Engineer: The target is an antibiotic biosynthesis monooxygenase from Bacteroidales: MVRLNVSLITETEENAKKLEEVATELVAFSLRDKGCIDYDLYRSKTNNDRFLIIETWNSEEDLKAHSESDHFKRLVPEMEKLSKMTLEKFNF

The starting minibinder is: SEEYEELEEAFDEALDAVIIHAFKSKNKEEIRAVREILKTLHAGEDEEDEVEAYEKLMEAIKELLGSEDLSEEFKEVLEELLEALEELYEAAKQ

Here is the predicted structure of the unmutated complex.
């Protein structure tokens, strides 16, 4: 299985609100992707400009297919404009 | 088969309608229902018995249809999803 922790840091509340909308749509369609075990968006209660997306995939292959999807290609670039994105990947 | 593929497409379209409705409404209970449906669907993808997987998903949808926390409009799209799933279920049993 593969776990991704995606940290998203926003500079303004306006960007945070837009990020929440875009990322929520990404969650909705990513949950349908083959091999998606879980996919959700979190906002830090103690660092209000920080969001986290936690993803669990059945395999690296399923994760790769997700990254090639139409919703990924449409929505992730928008999230990159709204925030500083970094990610950690774990195999287990 | 071509008939089975058409049933799968109908199910996928009905599922999209359920997802779109919940997220556009921004109703937390409807979004929670969608997440439950998708979790059940994906759990069934690892099942050895496709028929049993459909039965579990049908049970989950039927329970949601009995909920007082969901709008009538959302229940209408849930009913369409259940109907599409029932056709898949019957085809899988044959």
């Amino acid at each position: 299985m593969v776990r991704l922790n995606v940290s998203l840091i926003t500079e303004t509340e306006e960007n945070a609100k837009k990020l929440e909308e875009v990322a929520t749509e990404l969650v909705a369609f990513s949950l349908r992707d083959k091999g998606c075990i879980d996919y959700d968006l979190y906002r830090s209660k103690t660092n209000n400009d920080r969001f986290l997306i936690i993803e669990t995939w059945n395999s690296e292959e399923d994760l790769k297919a997700h990254s090639e999807s139409d919703h990924f290609k449409r929505l992730v670039p928008e999230m990159e404009k709204l925030s500083k994105m970094t990610l950690e990947k774990f195999n287990f | 088969s071509e008939e089975y593929e058409e049933l799968e497409e109908a199910f996928d379209e009905a599922l999209d309608a359920v997802i779109i409705h919940a997220f556009k409404s921004k109703n937390k209970e409807e979004i929670r229902a969608v997440r439950e449906i998708l979790k059940t669907l994906h759990a069934g993808e690892d099942e050895e018995d496709e028929v049993e997987a459909y039965e579990k998903l049908m049970e989950a949808i039927k329970e949601l249809l009995g909920s007082e926390d969901l709008s009538e409009e959302f229940k209408e799209v849930l009913e369409e999803l259940l109907e599409a799933l029932e056709e898949l279920y019957e085809a899988a049993k044959q």

Where do they meet?

Analyst: At a target helix bearing Thr24, Ala28, Leu31 and Arg32, the following loop, and a strand bearing Asp38 and Asp40. The binder approaches with its first two helices. All structures and outcomes here are computed, with binding judged by a model's score for the interface rather than by experiment.

Engineer: With the starting design as parent, what does K26R do in the binder's loop?

Analyst: Predicted binding is unchanged. Lys26 grazes target Glu21, while arginine forms a salt bridge with target Glu20, to no evident benefit.

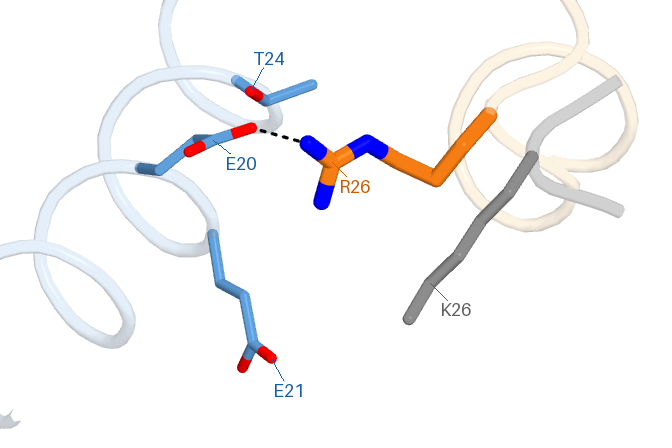
K26R near target Glu20, Glu21 and Thr24, with the old side chain gray, the new one orange and target residues blue. Dashes in these pictures mark polar contacts in a single prediction; the text follows the consensus of the predictions, so the two can differ.

Engineer: And E45Q, in helix 2?

Analyst: The variant is level with the parent by the score. Glu45 only brushes target Gly35, and glutamine makes no lasting contact. Binder His42 gains a hydrogen bond to the backbone of target Cys36 but stops resting against Arg32.

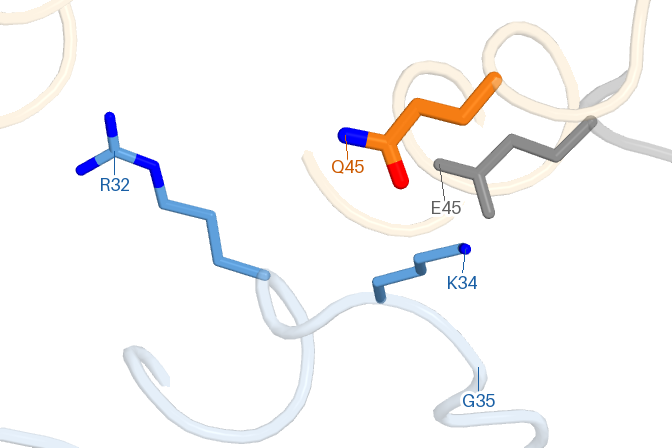
E45Q with target Arg32, Lys34 and Gly35.

Engineer: What about D16Q, in helix 1?

Analyst: Predicted binding is reduced. Asp16 forms a salt bridge with target Arg32, and with neutral glutamine the binder cannot be placed reliably. That charge pair probably helps anchor it.

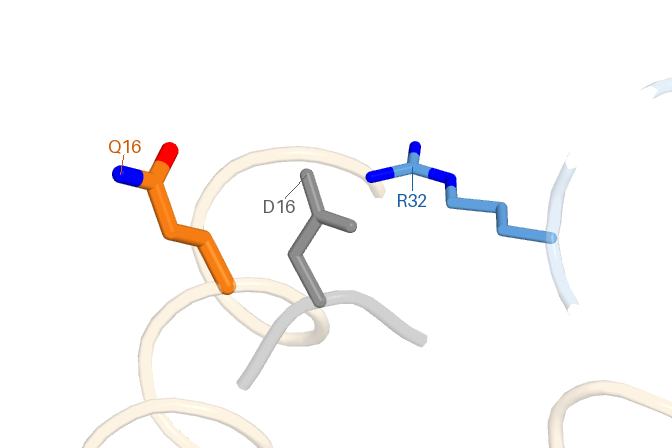
D16Q with target Arg32.

Engineer: How does F23D fare, further along that helix?

Analyst: It is far inferior by the score. Phe23 lies against target Thr24 and Ala28, whereas the variant's placement is uncertain. A short, charged side chain presumably makes a poor cover for this largely nonpolar patch.

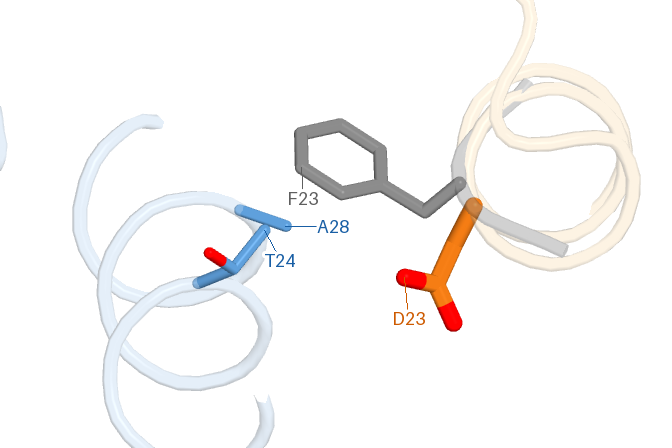
F23D laid onto the parent's pose, with target Thr24 and Ala28.

Engineer: What happens with R35V, in helix 2?

Analyst: Predicted binding is about the same. Arg35 touches target Leu31, forms salt bridges with Asp38 and Asp40, and hydrogen-bonds to the Tyr39 backbone. Valine merely skims target Thr24. The binder shifts, and its Lys39 pairs with target Asp40, so the similar outcome comes from a different arrangement.

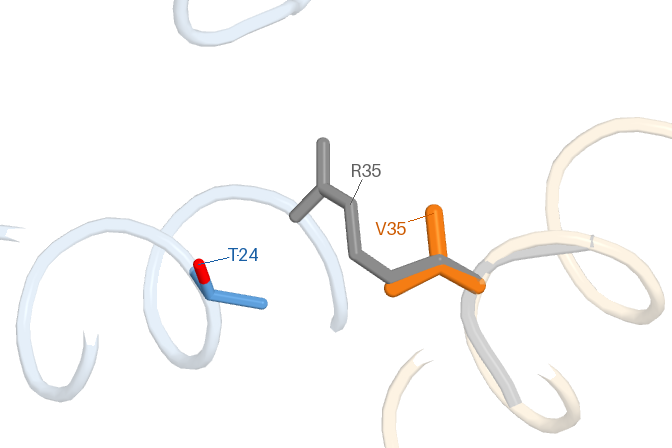
R35V with target Thr24, the old binder laid onto the new pose.

Engineer: Back in helix 1, what about D12I?

Analyst: Predicted binding is improved, and this variant becomes the parent. Asp12 has a salt bridge with target Arg32, while isoleucine has no persistent contact. Binder Asp16 now also nestles against Arg32. Perhaps that arginine is better served by Asp16 without a neighbouring acid, though this is only an inference.

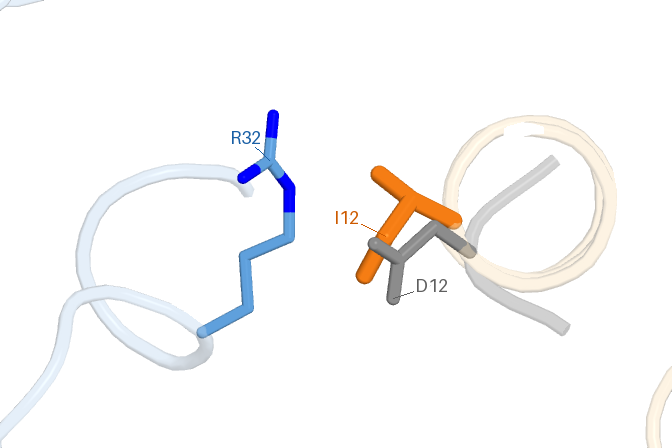
D12I with target Arg32.

Engineer: And K24R, in the same helix?

Analyst: It ties with the parent by the score. Neither side chain engages the target, and the charge is preserved. Binder Phe23 loses touch with target Thr24 at no apparent cost.

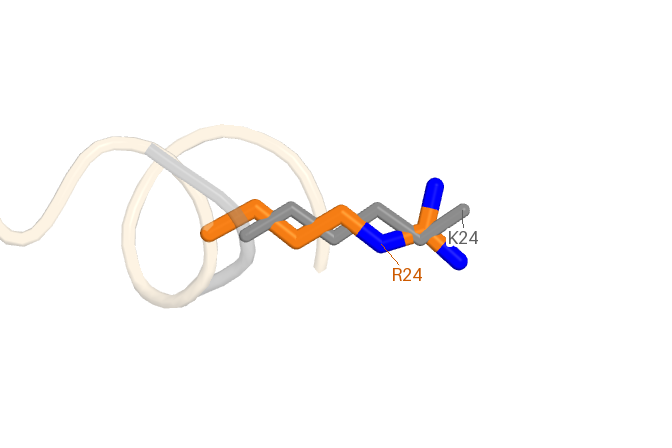
K24R, with no target residue close enough to draw.

Engineer: What does L38T do in helix 2?

Analyst: It is far superior by the score and joins D12I in the parent. Like leucine, threonine sits against target Leu31 and Arg32, and most of the differences lie elsewhere. Binder His42 gains a hydrogen bond to the target's Asp33 backbone and contact with Cys36, and binder Glu45 meets target Lys34, although Asp16 fits less snugly against Arg32. The smaller side chain may let helix 2 settle against the target loop.

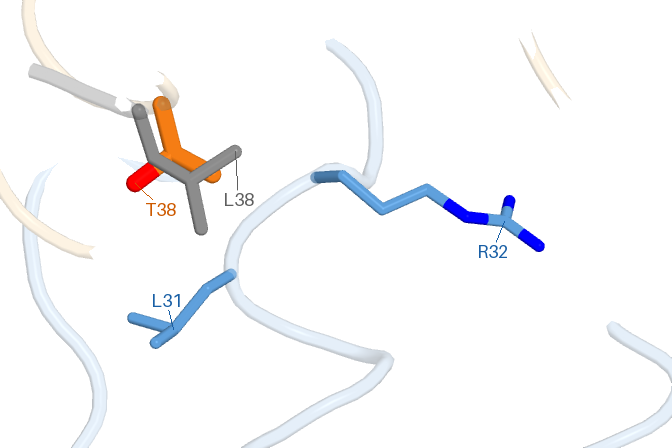
L38T with target Leu31 and Arg32.

Engineer: How about T40V, nearby?

Analyst: Predicted binding holds steady. Valine replaces a hydroxyl with a methyl group, and neither residue keeps contact with the target.

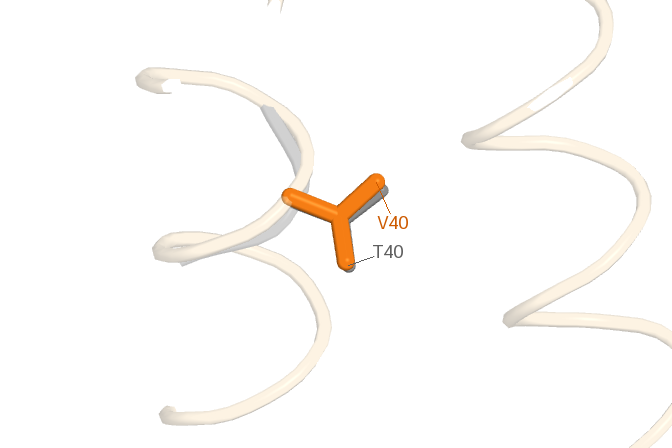
T40V, with no target residue close enough to draw.

Engineer: What comes of F23Y?

Analyst: Predicted binding is reduced. Both rings lie against target Thr24, Ala28 and Leu31, so the contacts alone don't explain it. Together with the aspartate result, it suggests that this patch disfavors polar groups, even an added hydroxyl.

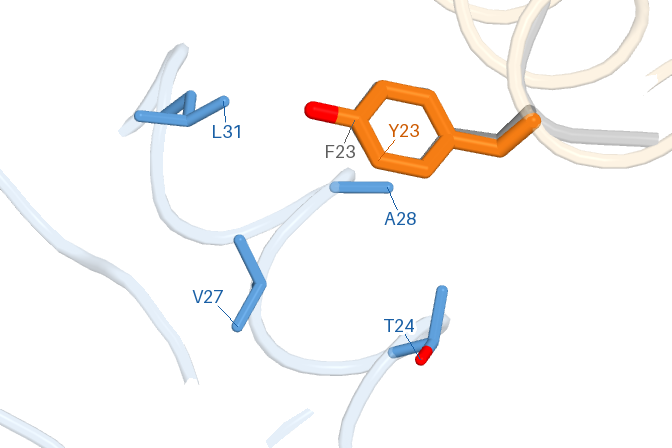
F23Y with target Thr24, Val27, Ala28 and Leu31.

Engineer: And R35K?

Analyst: The variant is inferior by the score. Lysine keeps the contact with target Leu31 and the salt bridge to Asp40, but loses Asp38 and the Tyr39 backbone. In this pose, arginine's broad guanidinium group seems to span partners that lysine's amine cannot.

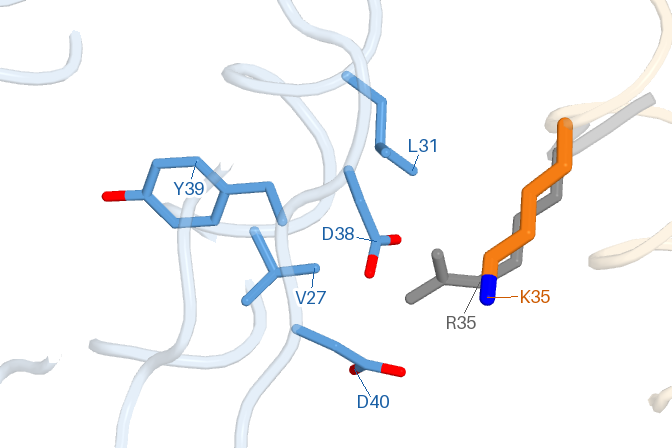
R35K with target Val27, Leu31, Asp38, Tyr39 and Asp40.

Engineer: What about H42Y, in helix 2?

Analyst: Predicted binding is essentially unchanged. His42 hydrogen-bonds to the backbone of target Leu31 and Asp33 and touches Arg32 and Cys36. Tyrosine instead meets target Gly35, Ile37 and Asn58, hydrogen-bonding to the last, while binder Leu41 picks up Arg32. The exchange appears even, and histidine stays.

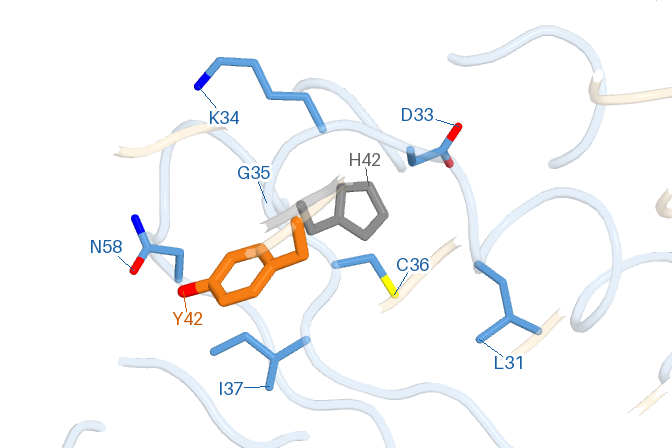
H42Y with target Leu31, Asp33, Lys34, Gly35, Cys36, Ile37 and Asn58.

Engineer: And D46E, in the loop after that helix?

Analyst: The score rates it alongside the parent. Asp46 just reaches target Asn58, and the longer glutamate hydrogen-bonds to it. Binder His42 also gains contact with target Lys34, but neither addition brings a clear advantage.

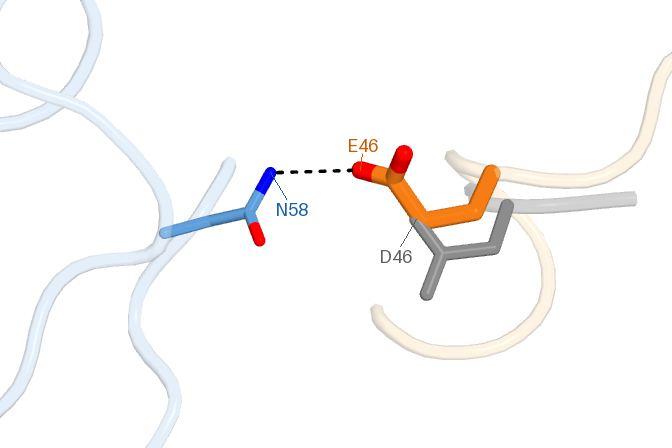
D46E with target Asn58.

Engineer: How does I19L fare in helix 1?

Analyst: It is superior by the score and is carried into the parent. Both side chains sit against target Ala28 and Arg32, and binder His42 loses contact with target Cys36, so the contacts offer no explanation. Leucine's different branching may fit better or favor the helix.

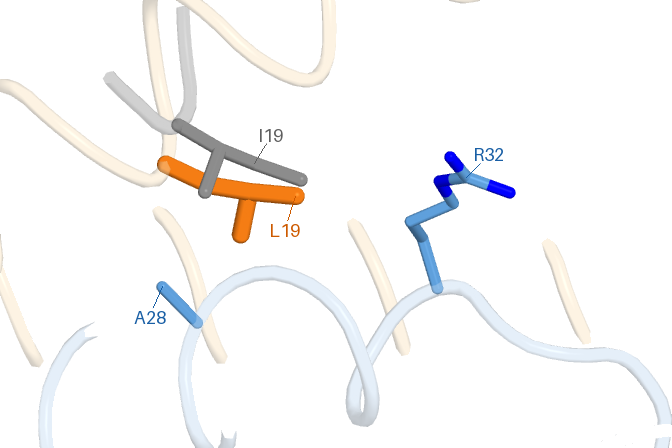
I19L with target Ala28 and Arg32.

Engineer: What does R35S do?

Analyst: Predicted binding is greatly reduced. Serine gives up arginine's network and only grazes target Thr24. The binder shifts: its Asp16 and Ile20 leave target Phe29, and its Leu19 moves from Ala28 to Phe29. Binder Lys39 pairs with target Asp40, as it does in the valine variant, so that bridge cannot guarantee compensation. Valine is tolerated in an earlier parent, so the difference could reflect the side chain, the intervening mutations, or both.

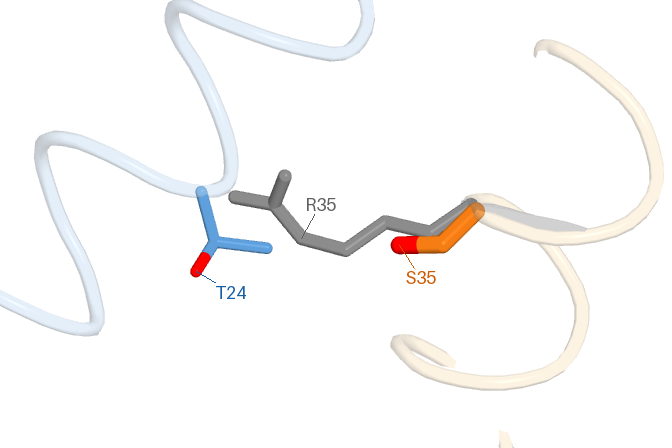
R35S with target Thr24, the old binder laid onto the new pose.

Engineer: What about E48P, in a binder loop?

Analyst: Predicted binding stays about where it is. Neither residue holds on to the target, and the loop apparently accommodates proline's rigidity.

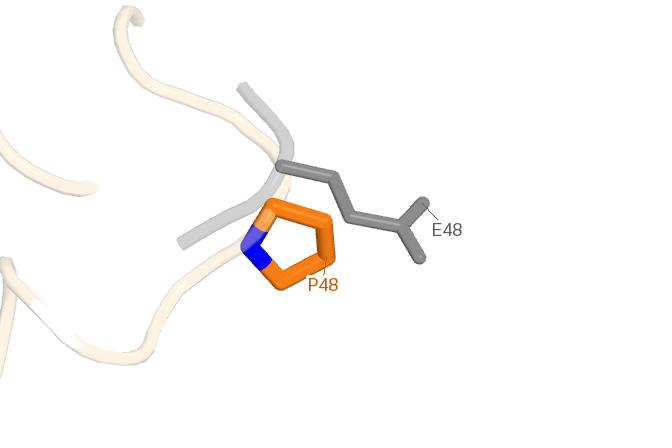
E48P, with no target residue close enough to draw.

Engineer: And I31V, in helix 2?

Analyst: It is comparable to the parent by the score. Valine is a carbon shorter, and neither side chain has a stable target contact.

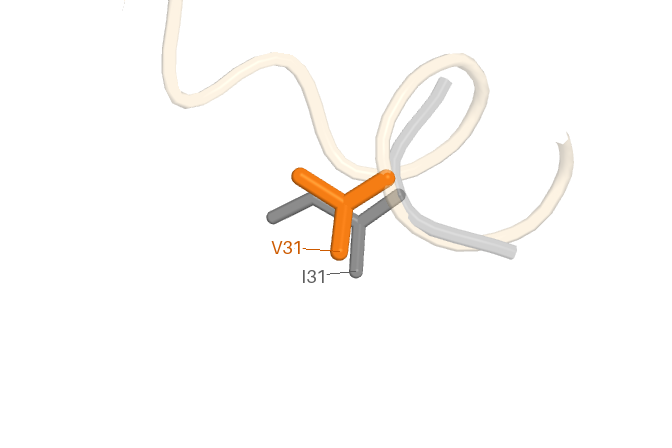
I31V, with no target residue close enough to draw.

Engineer: Which design comes out best overall?

Analyst: The one carrying D12I, L38T and I19L. It is far superior to the start by the score, and its interface is predicted with confidence. Its sequence is: SEEYEELEEAFIEALDAVLIHAFKSKNKEEIRAVREITKTLHAGEDEEDEVEAYEKLMEAIKELLGSEDLSEEFKEVLEELLEALEELYEAAKQ

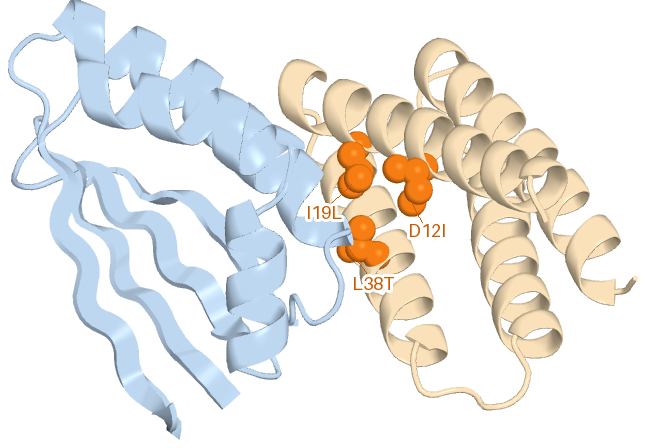
The final complex, with the target pale blue, the binder pale orange and side chains that differ from the start as orange spheres.

Engineer: So what does this target want from a binder?

Analyst: The predictions favor a nonpolar face against the target helix, with Phe23 covering Thr24, Val27, Ala28 and Leu31, Leu19 against Ala28 and Arg32, and Ile20 against Glu25 and Phe29. They favor an acid at binder position 16 for target Arg32, yet isoleucine over aspartate at position 12. On helix 2, they favor the compact Thr38 over leucine, Arg35 facing target Asp38 and Asp40, and histidine or tyrosine at position 42 beside the target loop.

They argue against polar groups at binder position 23, neutralizing Asp16, and lysine or serine in place of Arg35 in the later designs. Extra polar contacts at the rim and mutations away from the interface make little predicted difference.